# Designing a minibinder against a deazaflavin-dependent oxidoreductase

The target is a nitroreductase family deazaflavin-dependent oxidoreductase from the Terrabacteria group.

Target sequence: MLNNHHTLEAGKHFSSDAQVSPDCVTPATKGSGCGWASIERTFKEGEWFLVSDWNKEIVEEFRGNKGIVGGRFEGKPVLLMTTTGAKSGQHRINPAMYLGEGERIMVFATKGGAPTNPDWYHNLVANPLVTVEVGEETFEATAAILAGEERDRVYARQAELYPQFKEYEEKTTRTIPVVELTRQS

Starting binder: QIPYDSPDTEYFLRPQKDGTVDLKISYKGREEIFHDMSLAEILSELPDKLSENVRDIIEDLANQ

Computed backbone of the complex, before any changes:
């Protein structure tokens, strides 16, 4: 838990990940080549990068590539979740890793282990009707916050598959919310 | 003062060889630039200078 984000690692990294290859990102299934990797292309050394474009570029890649996104999401199950801003009423799209268990879909309000919940969590608490995109499907879903033993089981499963989720949990005292997205029928 | 929540306020990161970044906040020709920061430092030292959406994105970047 301690100091993975410490100053020594800051000398060569943009995030808590160990390394991001600057030369090429191997795409999962598309053969899109080395020239399109959201992190590599948008985070070139010495160039100013507009922060809001990062999210836009991920969404465009997701939709143009059958729900498969490279870069920080390479090889990981990703969905797009559209929430309604709690104060503004405006739609907000957040790419997120998800855990699938049969037809169940869960997302995790990790915020990298920060002490407060992410804005999208607050949005869906205020308005639990969300639009979800997975692969090429788009559907409406109702968000529900998991509690108790079921929340703990699901979080532990995610941390088993992706060890960084254990690190997020160790960085904070808040109970990281786990949200189930249930298709409306 | 820069209106950090304005849709006209733009946020830029410039990565450096040593793994730090520079942060630029720009509003109608006014700029604030913070040099040689980690993403974690930006989040901890400058939270009141980040719009809601930009903070979420930087948080995601910091934890990859």

All structures and binding outcomes here are computed predictions, not measurements.

## Round 1: D18Q

Binder Asp18 sits in a loop and has no stable contact with the target. The D18Q variant is predicted to engage the target about as strongly as the starting design, which remains the running best.

Gln18 only grazes target Trp36. Removing the negative charge probably matters little this far toward the rim of the interface.

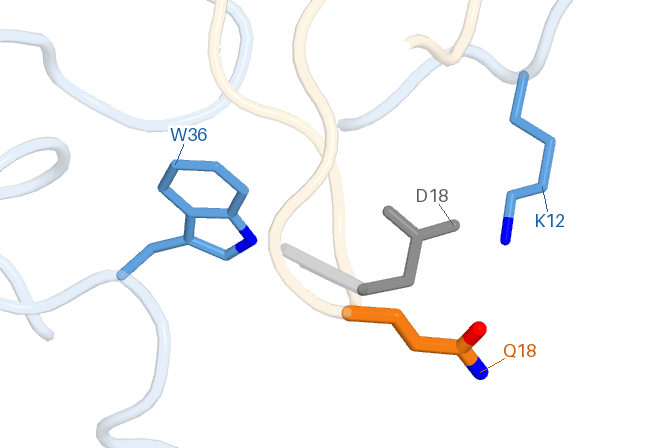
Overlay of D18Q near target Lys12 and Trp36, with the old side chain gray, the new one orange and target residues blue. Throughout, dashed lines are the polar contacts of just the one model drawn; the text goes by what most predictions agree on, which may be fewer bonds.

## Round 2: F12L

Phe12, in the binder's first strand, rests against target Trp48, Phe49 and Leu50. The predicted consequence of F12L is roughly preserved binding, and the mutation is not kept.

Leu12 reaches the same residues, which suggests that this patch needs hydrophobic bulk but not necessarily an aromatic ring.

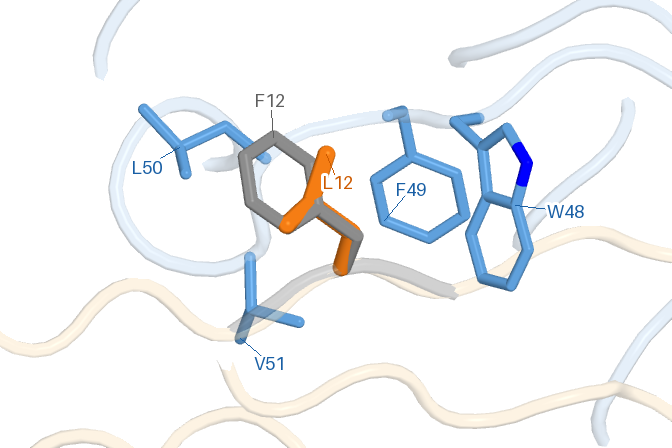
Overlay of F12L beside target Trp48, Phe49, Leu50 and Val51.

## Round 3: D18G, D56A, I58A and N63T

Binder Asp18 has no steady partner. In the second helix, Asp56 brushes target Arg92, Asn94, Asp119 and Trp120, and Ile58 grazes target Val51. Loop residue Asn63 lies against target Gly112 and hydrogen-bonds through its backbone to Tyr168. Here's the takeaway for these mutations: predicted binding deteriorates, so the running best stands.

The variant cannot be placed reliably on the target. Losing the polar side chain at 56 or helix packing at 58 could contribute, but no single mutation can be blamed.

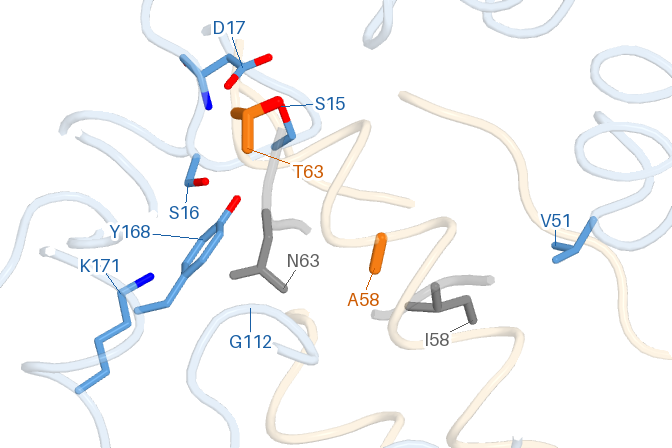
Overlay of N63T and I58A, with target residues including Val51, Gly112 and Tyr168.

## Round 4: R14Y and Q64E

Binder Arg14, in the first strand, lies along target Gly46, Glu47 and Trp48, while the terminal Gln64 touches target Arg72. The variant is expected to engage the target less strongly than the running best and is set aside.

No dependable pose emerges. Arginine may suit the acidic target Glu47 better than tyrosine does, though its loss cannot be separated from Q64E.

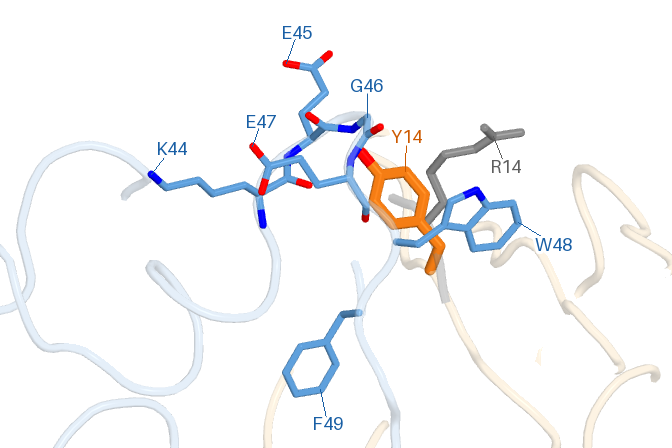
Overlay of R14Y along target Lys44 to Phe49.

## Round 5: E10Y and L39I

Glu10, in the binder's first strand, touches target Leu50, while Leu39, in its first helix, has no regular contact. The computed consequence of the pair is essentially preserved binding, and neither is carried forward.

Tyr10 still meets target Leu50 and Ile39 reaches target Trp36, but binder Gln64 leaves target Arg72. A new hydrophobic contact evidently need not bring a net gain.

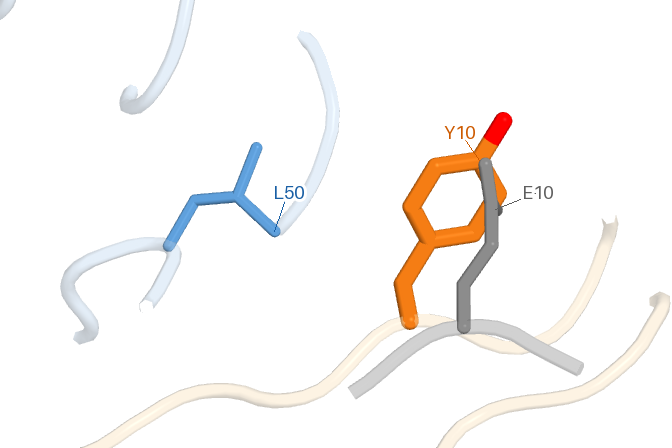
E10Y beside target Leu50.

## Round 6: E52D

Glu52, in the binder's second helix, forms a salt bridge with target Arg92 but also lies near the like-charged target Asp119. The takeaway for E52D is that modelled binding holds about steady, so Glu52 stays.

The shorter Asp52 loses the bridge and remains near Asp119. That bridge therefore seems to contribute little in this design.

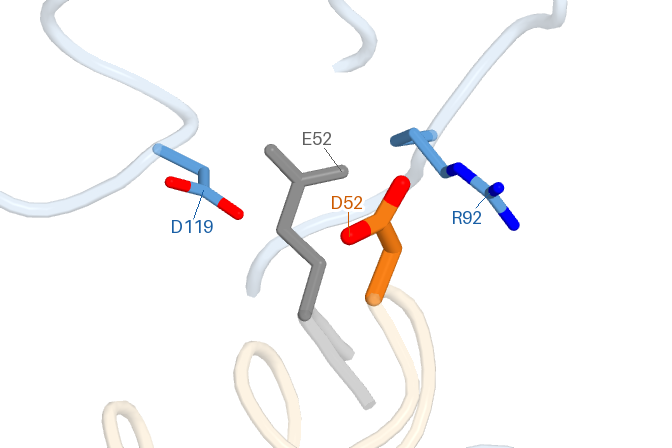
E52D with target Arg92 and Asp119.

## Round 7: K24E, R55K, E59M and L61G

Lys24, in the binder's second strand, leans on target Trp48. In the second helix, Arg55 and Glu59 form salt bridges with target Asp119 and Lys111 respectively, and Leu61 nestles against target Phe43 and Trp54. This variant is predicted to engage the target less strongly than the running best and is dropped.

Its placement is too uncertain to read contacts from. Glycine removes hydrophobic packing and tends to destabilize helices, and methionine cannot form a salt bridge, but any of the mutations could contribute.

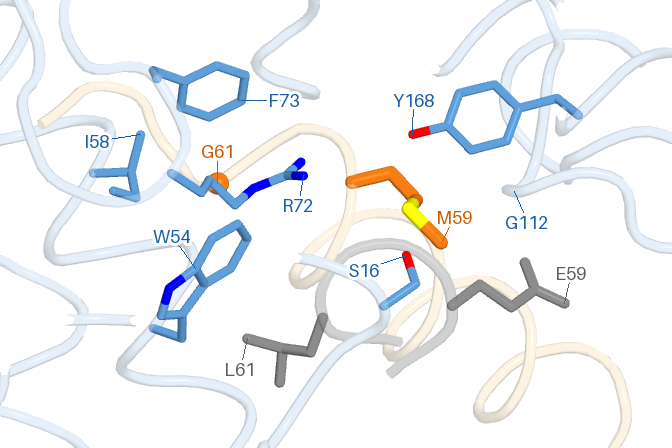
Overlay of E59M and L61G, with target residues including Trp54, Arg72, Phe73 and Gly112.

## Round 8: N53S

Binder Asn53, in the second helix, makes glancing contact with target Arg92. The predicted consequence of N53S is largely unchanged binding, and Asn53 is retained.

Ser53 has no lasting contact with the target, so the original touch was probably dispensable.

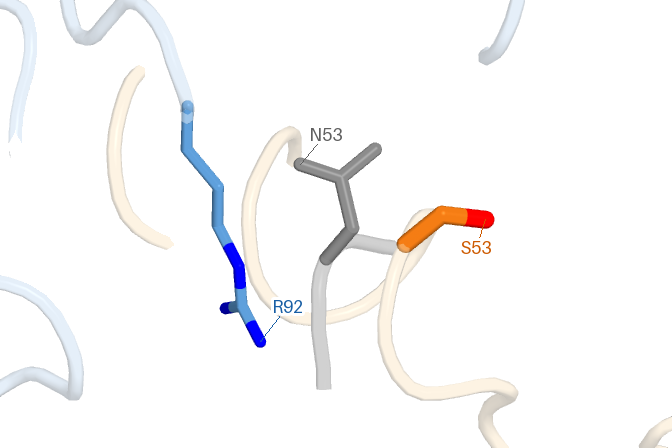
N53S near target Arg92.

## Round 9: K24L, I57T, L61M and N63D

Binder Lys24 contacts target Trp48. In the second helix, Ile57 meets target Val51, Trp54 and Asn55, and Leu61 meets target Phe43 and Trp54. Just beyond, Asn63 touches target Gly112 and Tyr168. Here's the takeaway: predicted binding improves greatly, and this variant becomes the running best.

Asp63 keeps the backbone bond to target Tyr168 and adds hydrogen bonds to target Thr110 and the backbone of Lys111 and Gly112. Met61 fits against target Phe49, Val51 and Trp54, and its backbone bonds to Arg72. Thr57 retains target Val51, and Leu24 retains Trp48.

A carboxylate is well suited to a loop offering hydroxyl and backbone NH groups, and flexible methionine can mold to aromatic surfaces. Both are plausible causes, but neither is tested alone.

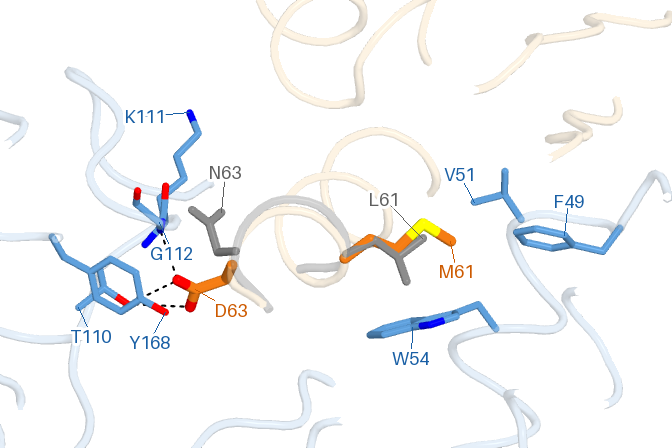
Overlay of N63D and L61M with target Phe49, Val51, Trp54, Thr110, Lys111, Gly112 and Tyr168.

## Round 10: Y11F and I33L

Binder Tyr11, in the first strand, touches target Val51 and pairs with it backbone to backbone. Ile33, in the third strand, has no settled target contact. The variant is computed to engage the target far less strongly than the running best and is discarded.

Phe11 keeps both interactions, and Leu33 gains target Trp48. As the pose shifts, binder Lys17 leaves target Glu45 and binder Gln64 leaves target Phe73. These modest changes do not readily explain so large a drop.

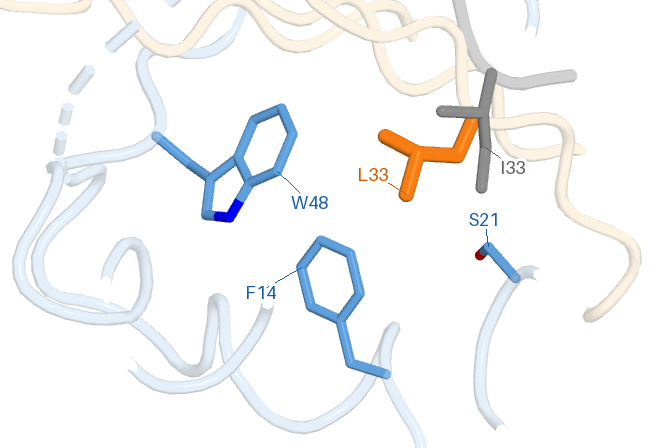
Overlay of I33L with target Phe14, Ser21 and Trp48.

## Round 11: L24K and I33M

Binder Leu24, which rests on target Trp48, returns to lysine, while Ile33, without a steady partner, becomes methionine. The predicted consequence is strengthened binding, and both mutations enter the running best.

Lys24 and Met33 both lie against Trp48, although binder Gln64 loses target Arg72 and Phe73. Lysine's charge and methionine's polarizable sulfur may each suit the indole ring. Leu33 also reached this ring in round 10, so contact alone does not guarantee a gain.

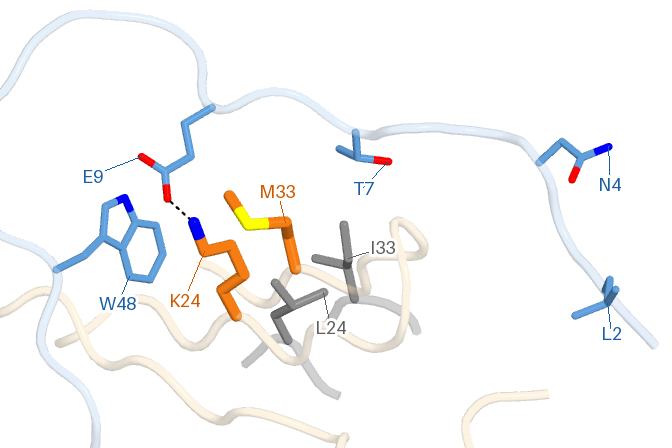
I33M and L24K, with target residues including Asn4 and Trp48.

## Round 12: D56N

In the running best, Asp56 of the second helix sits against target Arg92 and hydrogen-bonds to Asn94. The takeaway for D56N is that modelled binding deteriorates sharply, so Asp56 stays.

Asn56 loses both partners and touches target Asp119 instead, while binder Glu52 loses a hydrogen bond to target Ser88. Since asparagine and aspartate are nearly the same size, the likely requirement is a negatively charged hydrogen-bond acceptor beside Arg92 and Asn94.

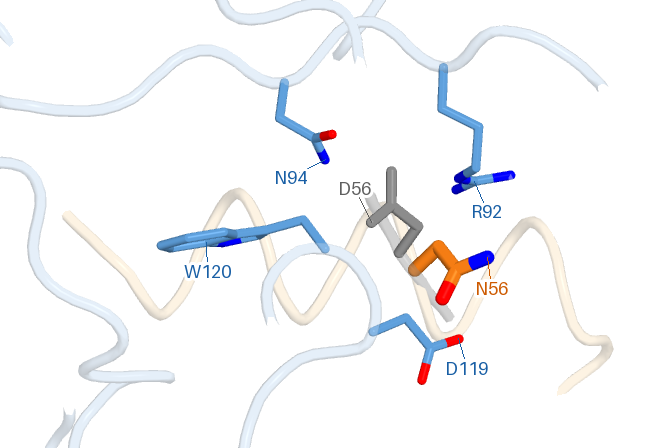
D56N among target Arg92, Asn94, Asp119 and Trp120.

## Round 13: A40L

Ala40, in the binder's first helix, makes no consistent target contact. The A40L variant is predicted to engage the target more strongly than the running best and takes its place.

Leu40 settles against target Ala114. The longer side chain probably bridges a gap, adding hydrophobic contact close to the target residues held by binder Asp63.

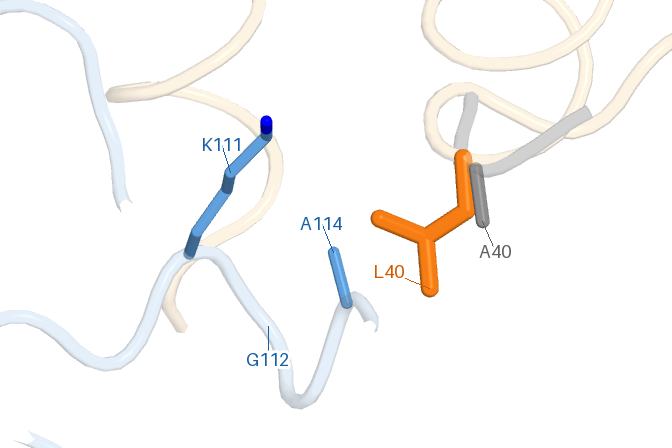
A40L near target Lys111, Gly112 and Ala114.

## Round 14: F12W, R14Y, T57R and A62K

Binder Phe12 and Arg14 together cover target Gly46 to Leu50. In the second helix, Thr57 now touches target Val51 and Trp54, and Ala62 skims target Lys111 and Gly112. The computed consequence of these mutations is greatly weakened binding, and none is kept.

No trustworthy pose is found. Trp12 or Arg57 might crowd the interface, and Lys62 might repel target Lys111. R14Y has now appeared in two variants with weaker predicted binding, but never alone.

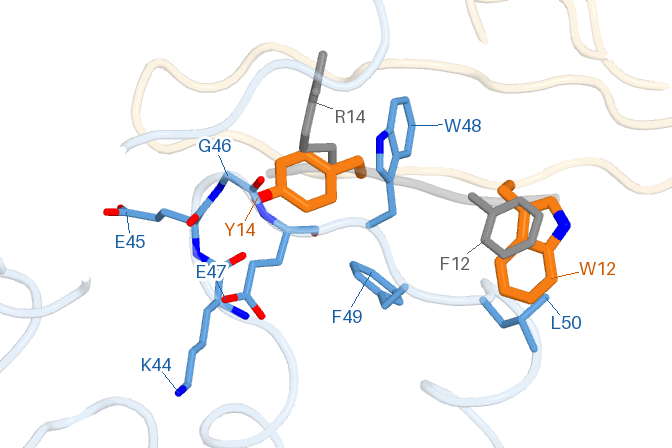
Overlay of R14Y and F12W along target Lys44 to Leu50.

## Round 15: E32Y and M61F

Glu32, in the binder's third strand, has no stable target partner, while Met61 fits against target Phe49, Val51 and Trp54. Here's the takeaway for this pair: predicted binding deteriorates severely, and the running best is unchanged.

The variant's position on the target is uncertain. A rigid ring may not fit where methionine bends into place, though E32Y cannot be excluded.

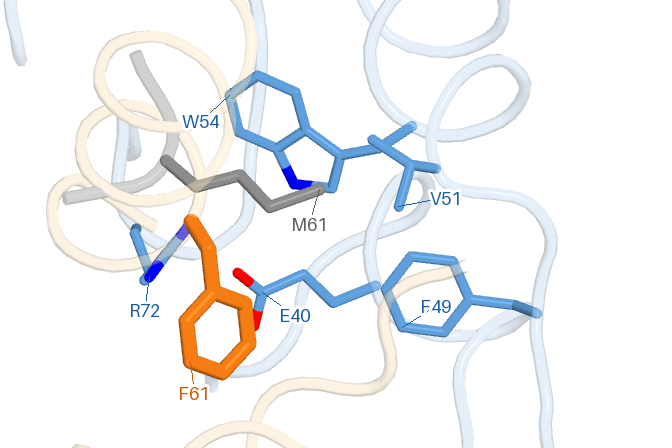
Overlay of M61F with target Glu40, Phe49, Val51, Trp54 and Arg72.

## The best design

The overall best comes from round 13 and differs from the start by I33M, A40L, I57T, L61M and N63D. Its interface is modelled with confidence, and its predicted binding is far better than the starting design's.

Final sequence: QIPYDSPDTEYFLRPQKDGTVDLKISYKGREEMFHDMSLLEILSELPDKLSENVRDTIEDMADQ

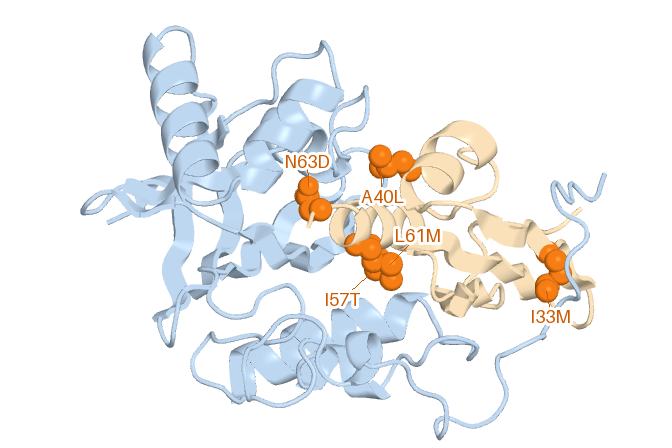
The whole final complex, with the target pale blue, the binder pale orange and side chains that differ from the start as orange spheres.

## What this target wants from a binder

The predictions favor a binder strand whose residues 11, 13 and 15 pair with the backbone of target Val51, Phe49 and Gly46. Position 12 accepts phenylalanine or leucine, and Lys24 with Met33 is the preferred pairing against target Trp48.

On the helical side, they favor flexible, hydrophobic Met61 and compact Thr57 against target Val51 and Trp54, along with Asp63 to bond with target Thr110 to Gly112. These three are supported only as a group. The clearest single-mutation evidence is for a carboxylate at 56, facing target Arg92 and Asn94, and a leucine at 40, reaching target Ala114. Binder Arg55 and Glu59 supply opposite charges to target Asp119 and Lys111, while positions 10, 18, 39, 52 and 53 tolerate some change.

Above all, the predictions argue against neutralizing binder Asp56. Less certainly, because the mutations come in combinations, they disfavor glycine or phenylalanine at 61, tyrosine at 14, bulky or positive replacements at 12, 57 and 62, and Y11F together with I33L.